# Designing an antibody against a DUF6673 family protein

The target is a DUF6673 family protein from Anaerotignum, possibly just one domain of it: MAGIKINTGVIRLEVDCDGVKDEISFNPNDVIFMENIYRLMSELEKKKKAYEETEQKLNANTGIDENGIPVNMKERLSLISDICFYIKGQIDEVFGVGTSKKLFGNANTLEMFEQFFDGITPYIQSARESKLSQYKNSASRNVML

The starting antibody Fv, numbered sequentially along each chain: VH: QVQLQESGPGLVAPSQSLSITCTVSGFDLFFYGINWVRQPPGKGLEWLGMILLPILTSYNSALKSRLSISKDNSKSQVFLKMNSLHTDDTARYYCARSQRLAAAYWGQGTTVTVSS VL: DIVLTQSPASLSASVGETVTITCRASGNVNNYLAWYQQKQGKSPQLLVYYASNLADGVPSRFSGSGSGTQYSLKINSLQPDDFGSYYCQHSLSGRTFGGGTKLEIK

A model of the two together, with the target as the first chain:
């Protein structure tokens, strides 16, 4: 049977979270994906001020208990959890439902996000550079036509 | 070609604030991590902090209370602010782009002298 | 915070010799360890990332090795251009540098 093969530019990457392997996929050539990336940056900026204000209030309280543990330790851990939950949600909105679970499992650390974005950025940047090159080449050919 | 260039005030008085701008070209800032590193005269490298995303910044723990790192993706600029300067803050200040979790591309640095 | 201790702090060697610089971490850095070269008056340059991978354009006489808390940079057949300072850096939380190793011509 005859068929049609279409390559839209989907990238598939293996991920390994503490030995648990899985796969994520995304299409950096897709306009909607790139719009979602820009929206992610905008949403993170909106949240930045509120999280900084909460952190400043917590840091101003220097009380410790008899074991040397901050009296507001529960609130400090809650802030980290809230930040992680928020970023995971933004990742799932951009990369698809279930993505943050594949990437991070049940972990809530800030360092894991650095690892993800550092690993993904070359693929996003490479796709943007390739599209820019295609536009330059098309413009040159059109001028010659 | 990836390029980073630092621009700072040169001379600053103690107790004032330092502002340095890192201007980048040849790539979009977007998701790239940008590090700030300083080097006092005749001494080693000291990591100050980095920014990856608006809410994903990290700082040298000894300096965190005095530092702020931000960026403007539309201007291709990253900013370092350091408050309450001491003469010990005299150094050459670098910005550097991360790649593979290492500082792969460096600016030439700008010298800041803290003196009355 | 993870502290990196480099040794030796300074080293004199002749062209053609092989030298090894070590970096000890106060905690496991899981191979997230980089090496940099800095020549007098210049910006640092990346040599090695992820403990053992050579950065683009770095001569194969440089090699990184190690795991866990112990890492090394080896320079085979020293060239005149190799003299300068060398730094290790981890890329976990805090991204601190080692104290540096100055390599001087004998």
């Amino acid at each position: 049977m005859a068929g049609i093969k279409i390559n839209t530019g989907v990238i598939r990457l293996e991920v390994d979270c503490d030995g648990v392997k899985d796969e994520i996929s995304f299409n950096p050539n897709d306009v909607i994906f790139m719009e979602n990336i820009y929206r992610l940056m905008s949403e993170l900026e909106k949240k930045k001020k509120a999280y900084e204000e909460t952190e400043q209030k917590l840091n101003a309280n220097t009380g410790i208990d008899e074991n040397g543990i901050p009296v507001n330790m529960k609130e400090r851990l809650s802030l980290i959890s809230d930040i992680c939950f928020y970023i995971k949600g933004q990742i799932d909105e951009v990369f698809g439902v279930g993505t943050s679970k594949k990437l991070f499992g049940n972990a809530n650390t800030l360092e894991m996000f650095e690892q993800f974005f550092d690993g993904i950025t070359p693929y996003i940047q490479s796709a943007r550079e390739s599209k820019l090159s295609q536009y330059k080449n098309s413009a040159s050919r059109n001028v010659m036509l | 070609q990836v390029q980073l260039q630092e621009s700072g005030p040169g001379l600053v008085a103690p107790s004032q604030s330092l502002s340095i701008t890192c201007t980048v070209s040849g790539f979009d800032l977007f998701f790239y991590g940008i590090n700030w590193v300083r080097q006092p005269p005749g001494k080693g490298l000291e990591w100050l902090g980095m920014i990856l995303l608006p809410i994903l910044t990290s700082y040298n723990s000894a300096l965190k209370s005095r530092l702020s790192i931000s960026k403007d993706n539309s201007k291709s600029q990253v900013f370092l602010k350091m408050n309450s300067l001491h003469t010990d803050d005299t150094a050459r200040y670098y910005c550097a782009r991360s790649q593979r979790l290492a500082a792969a591309y460096w600016g030439q640095g700008t010298t800041v002298t803290v003196s009355s | 915070d993870i502290v990196l201790t480099q040794s030796p702090a300074s080293l004199s060697a002749s062209v053609g010799e092989t030298v090894t610089i070590t970096c000890r971490a106060s905690g496991n850095v899981n191979n997230y360890l980089a090496w940099y070269q800095q020549k007098q008056g210049k910006s640092p340059q990346l040599l090695v990332y992820y403990a053992s991978n050579l950065a683009d354009g770095v001569p194969s006489r440089f090699s990184g090795s190690g795991s866990g808390t112990q890492y090394s940079l080896k320079i085979n057949s020293l060239q005149p251009d190799d003299f300068g300072s060398y730094y290790c850096q981890h890329s976990l939380s805090g991204r601190t540098f080692g104290g540096g190793t100055k390599l001087e011509i004998k």

All structures and binding effects here are computed, not measured, and may be mistaken.

1. What does heavy-chain L101F do? Prediction: The design ranks worse than the parent sequence. An aromatic ring replaces a branched side chain in CDR-H3, but neither antibody can be placed reliably on the target, so no contact explains the drop.

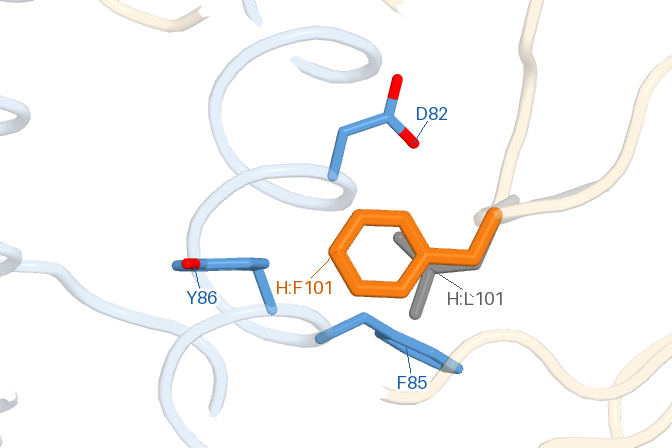
Heavy-chain L101F near target Asp82, Phe85 and Tyr86, with the old binder overlaid on the new pose (old side chain gray, new one orange, target blue). In every panel, a dashed line is a polar contact in that particular model; a bond that most other predictions lack is treated as absent in the text.

2. How does heavy-chain Q99R fare? Prediction: Binding is expected to be weaker. Arginine adds a positive charge to CDR-H3, but with the binding position uncertain before and after, it has no identifiable partner.

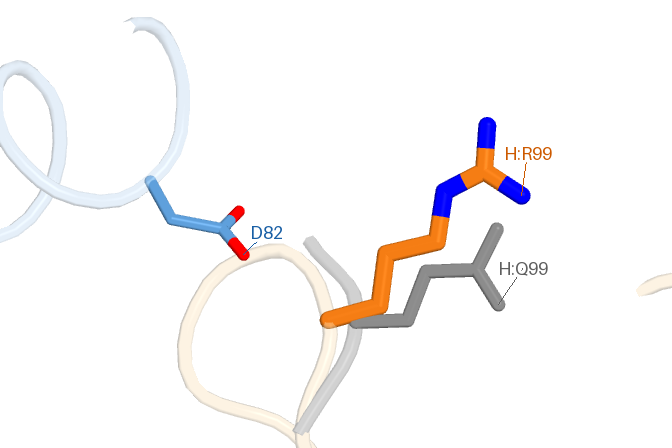
Heavy-chain Q99R near target Asp82, with the old binder overlaid on the new pose.

3. What about heavy-chain S58G? Prediction: This replacement is computed to be unfavorable. Glycine removes a hydroxyl and may loosen CDR-H2, though there is no dependable model of the complex to confirm that.

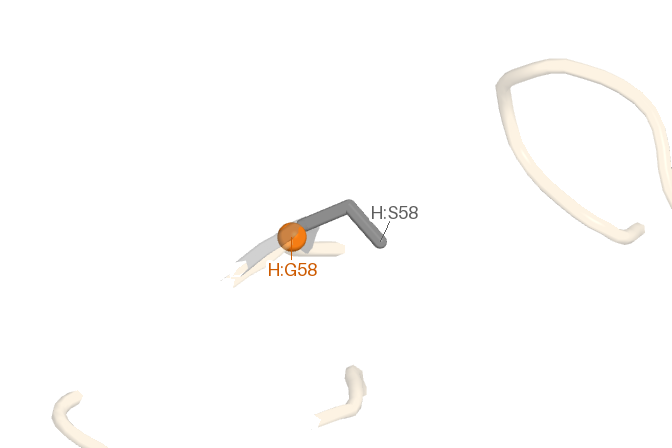
Heavy-chain S58G, with the old binder overlaid on the new pose and no target residue close enough to draw.

4. What comes of heavy-chain F31Y + light-chain S93R? Prediction: The pair ranks worse. CDR-H1 gains a hydroxyl and CDR-L3 a charge. The docking stays unresolved, and neither replacement can be blamed individually.

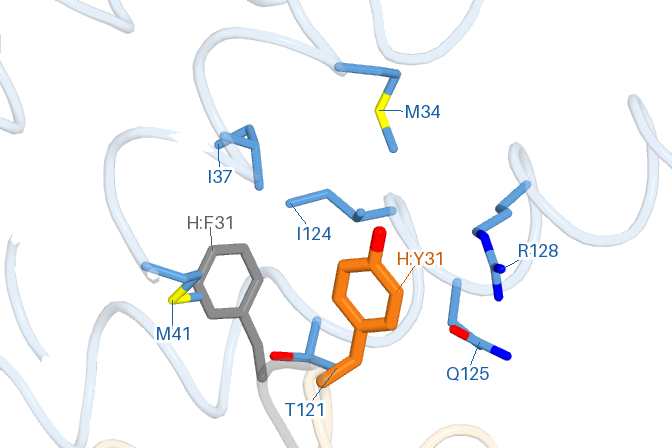
Heavy-chain F31Y with target Met34, Ile37, Met41, Thr121, Ile124, Gln125 and Arg128.

5. Does heavy-chain Y32A change anything? Prediction: It is computed to be harmless, ranking about level with the parent sequence. This still poorly placed antibody seems not to depend on that CDR-H1 ring. The replacement is not kept.

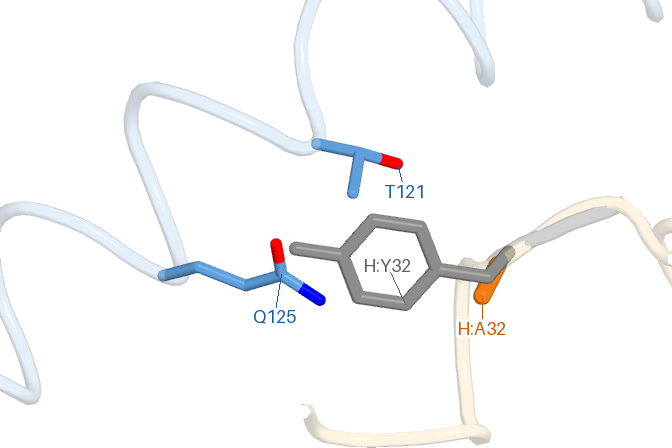
Heavy-chain Y32A with target Thr121 and Gln125.

6. What is the effect of light-chain S93P? Prediction: It is expected to diminish binding. Proline restricts the CDR-L3 backbone and removes an amide hydrogen, but without a trustworthy pose the cause remains open.

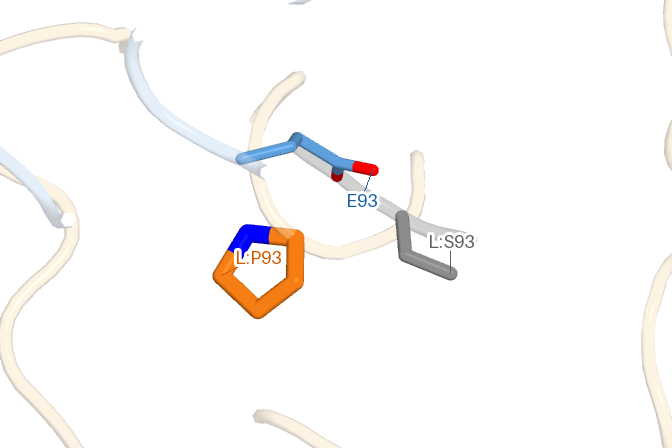
Light-chain S93P near target Glu93, with the old binder overlaid on the new pose.

7. How does heavy-chain F31R compare? Prediction: It ranks worse. Both designs that make this CDR-H1 position more polar have now lost ground, hinting at a preference for a hydrophobic side chain, although neither yields reliable contacts.

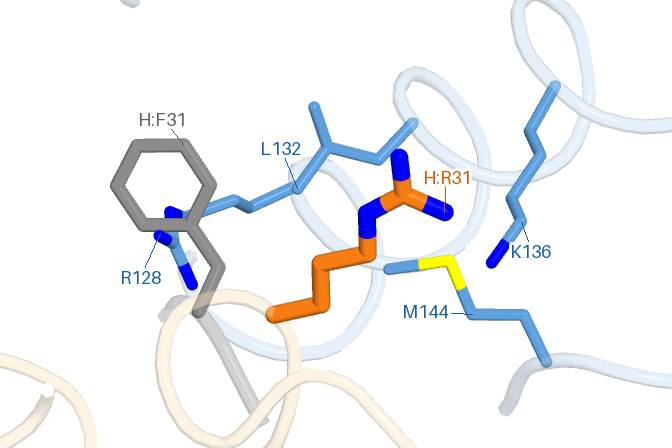
Heavy-chain F31R near target Arg128, Leu132, Lys136 and Met144, with the old binder overlaid on the new pose.

8. And light-chain Y32R? Prediction: Computed binding is essentially unchanged. Trading a ring for a charge in CDR-L1 leaves the docking unsettled, and the starting antibody remains the parent sequence.

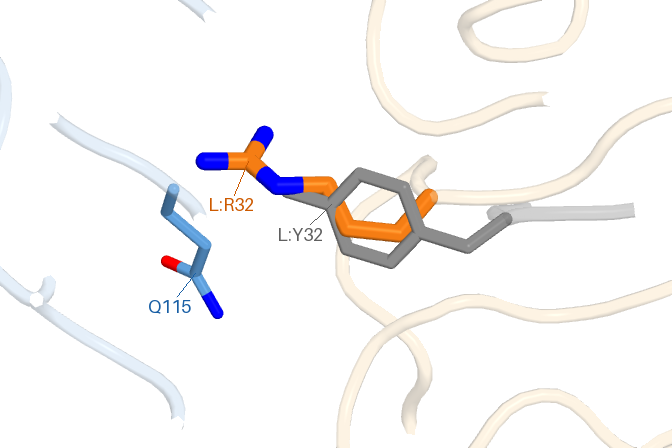
Light-chain Y32R with target Gln115.

9. What happens with heavy-chain Y32L + light-chain S91G? Prediction: The design ranks better and becomes the parent sequence. A credible pose emerges, with heavy-chain Leu32 against target Thr121 and light-chain Gly91, in CDR-L3, just grazing target Glu111. Leucine may suit threonine's methyl group, and glycine may give its loop room, but the two share the credit.

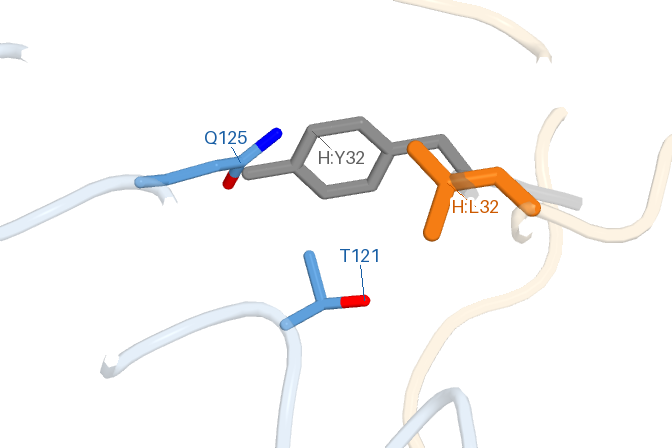
Heavy-chain Y32L with target Thr121 and Gln125.

10. Where does heavy-chain I55P lead? Prediction: Binding is expected to be far weaker. In the parent sequence, this CDR-H2 isoleucine nestles among target Leu44, Lys48, Tyr51, Ile83, Tyr86 and Ile87, a largely hydrophobic patch. With proline, the antibody no longer docks convincingly, probably because the shorter side chain fills less space and constrains the loop.

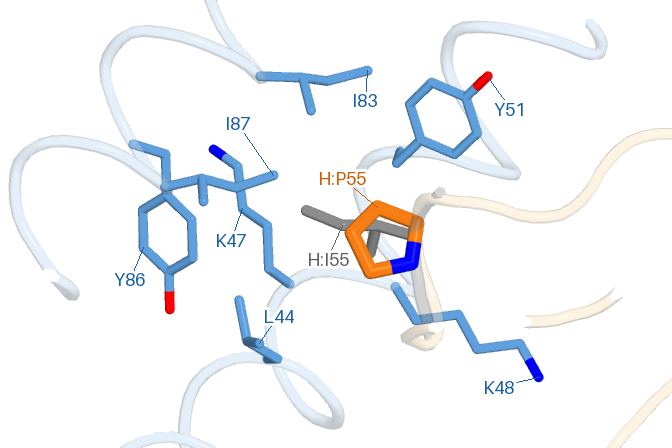
Heavy-chain I55P with target Leu44, Lys47, Lys48, Tyr51, Ile83, Tyr86 and Ile87.

11. What does heavy-chain Q99R do in the current parent sequence? Prediction: It is computed to boost binding, and is carried forward. Glutamine only brushes target Asp118, whereas the longer, positive arginine forms a salt bridge with it. The same replacement ranked worse in design 2, which suggests that the charge pays off only once the antibody is positioned to use it.

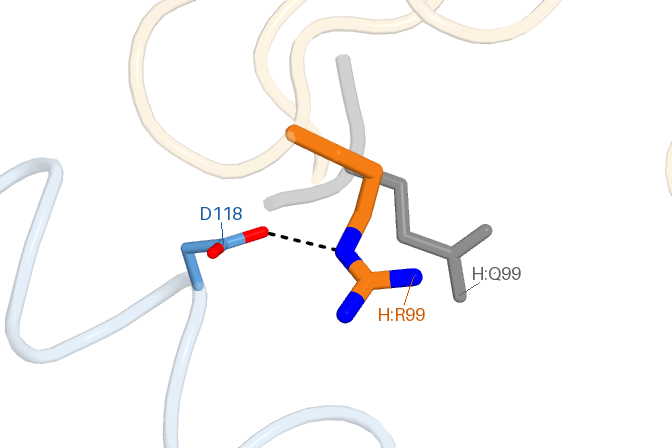
Heavy-chain Q99R with target Asp118.

12. How does heavy-chain R100F + light-chain S93Q turn out? Prediction: The ranking is about the same, so the parent sequence stays. Heavy-chain residue 100, in CDR-H3, hydrogen-bonds to target Asp118 before and after, through a backbone interaction that apparently needs no arginine. Light-chain Ser93 only skims target Glu111, while Gln93 makes a backbone hydrogen bond with it and leans on target Leu110. These added contacts bring the pair no net gain.

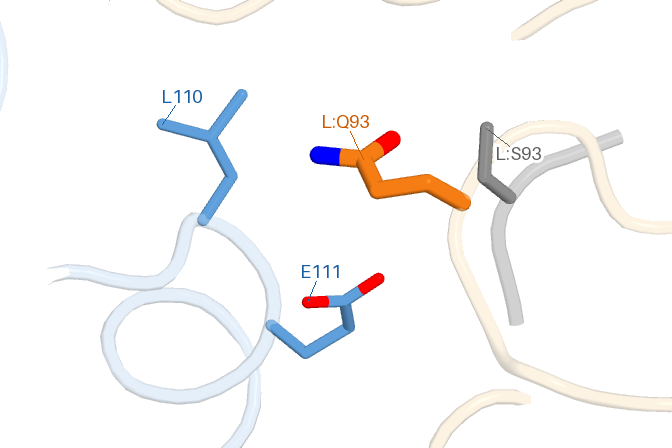
Light-chain S93Q with target Leu110 and Glu111.

13. What follows from heavy-chain L56Y + light-chain Y32W? Prediction: The design ranks far worse. Beforehand, heavy-chain Leu56 in CDR-H2 fits against target Ile87, Leu110 and Phe113, and light-chain Tyr32 hydrogen-bonds to target Gln115. Afterward, no reliable pose remains. Tyrosine may crowd the hydrophobic patch, and tryptophan lacks the original hydroxyl. Either or both could be responsible.

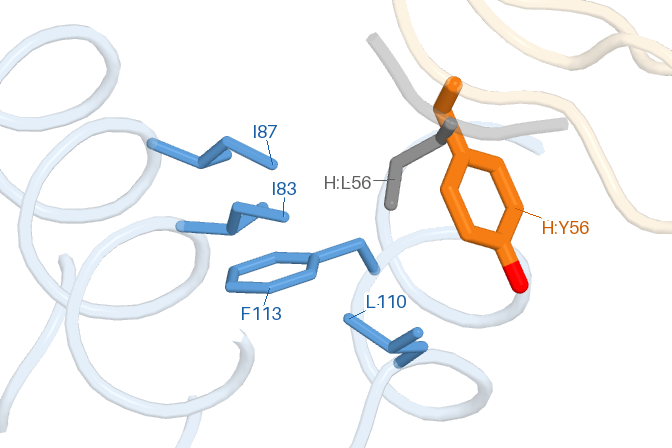
Heavy-chain L56Y overlaid on the earlier design's pose, with target Ile83, Ile87, Leu110 and Phe113.

14. What about heavy-chain R99I? Prediction: It is computed to be very harmful. Isoleucine cannot make the salt bridge to target Asp118, and the docking becomes uncertain. Glutamine supported a pose without that bridge, so the further problem may be a branched, nonpolar side chain beside a carboxylate.

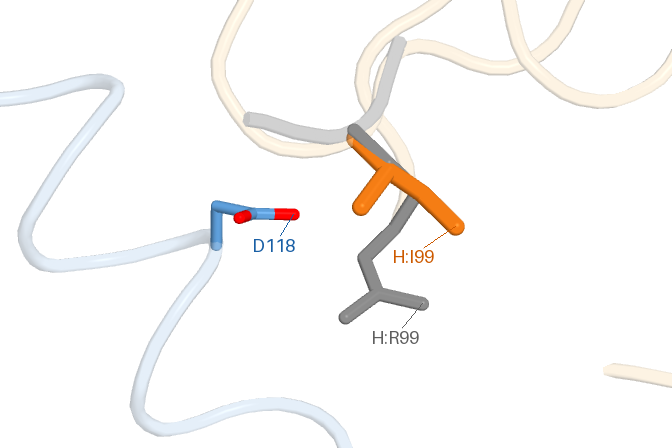
Heavy-chain R99I overlaid on the earlier design's pose, with target Asp118.

15. What does heavy-chain P54V do? Prediction: Computed binding is much stronger, and the replacement is kept. Proline in CDR-H2 touches target Met41, Leu44 and Glu45, while valine keeps Leu44 and Glu45 and trades Met41 for Lys48. Heavy-chain CDR-H1 shifts too: Phe30 gains target Leu44 and Glu45 but leaves Tyr38, and Leu32 meets target Thr121 as it did in design 9. Heavy-chain Phe27 and Phe31 lose target Gln125 and Ile124, respectively. Removing proline's constraint may let both loops settle better against the helices.

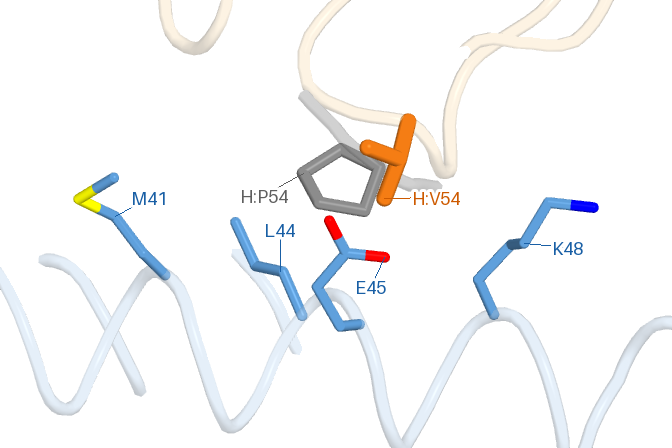
Heavy-chain P54V with target Met41, Leu44, Glu45 and Lys48.

Design 15 is the best overall, ranking far above the start with a confidently modelled interface. It carries heavy-chain Y32L + P54V + Q99R and light-chain S91G: VH: QVQLQESGPGLVAPSQSLSITCTVSGFDLFFLGINWVRQPPGKGLEWLGMILLVILTSYNSALKSRLSISKDNSKSQVFLKMNSLHTDDTARYYCARSRRLAAAYWGQGTTVTVSS VL: DIVLTQSPASLSASVGETVTITCRASGNVNNYLAWYQQKQGKSPQLLVYYASNLADGVPSRFSGSGSGTQYSLKINSLQPDDFGSYYCQHGLSGRTFGGGTKLEIK

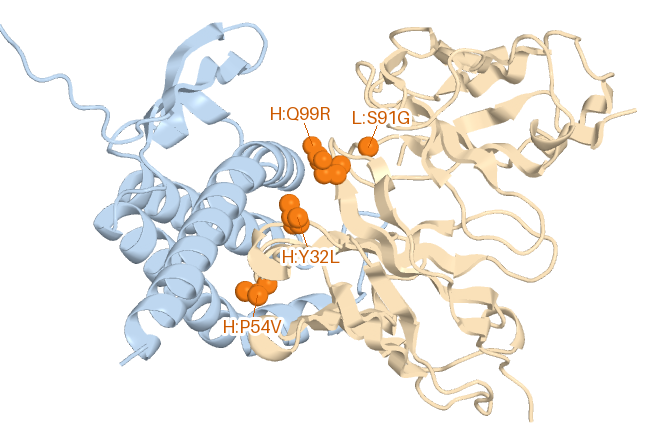
The final complex, with the target pale blue, the binder pale orange and side chains that differ from the start as orange spheres.

So what does this target want? The predictions favor hydrophobic side chains against its helices. Heavy-chain Leu52, Leu53, Val54, Ile55 and Leu56 cover a surface that includes target Leu44, Ile83, Ile87, Leu110, Phe113 and Phe117. Heavy-chain Phe30 and Phe31 extend that cover over target Ile37, Leu40 and Met41, and Leu32 rests on target Thr121.

They also favor a positive side chain facing target Asp118, supplied by heavy-chain Arg99. Other polar contacts appear in the final model but were not tested in isolation there. Light-chain Arg95 pairs with target Glu111 and Glu114, heavy-chain Asp28 pairs with target Arg128, and light-chain Tyr32 hydrogen-bonds to target Gln115.

On the heavy chain, the predictions argue against proline at 54 or 55 and isoleucine at 99, and more tentatively against polar residues at 31. Combining bulkier aromatics at heavy-chain 56 and light-chain 32 is also disfavored. Results obtained before a pose emerges deserve the most caution, since heavy-chain Q99R is predicted to be harmful in one setting and helpful in another.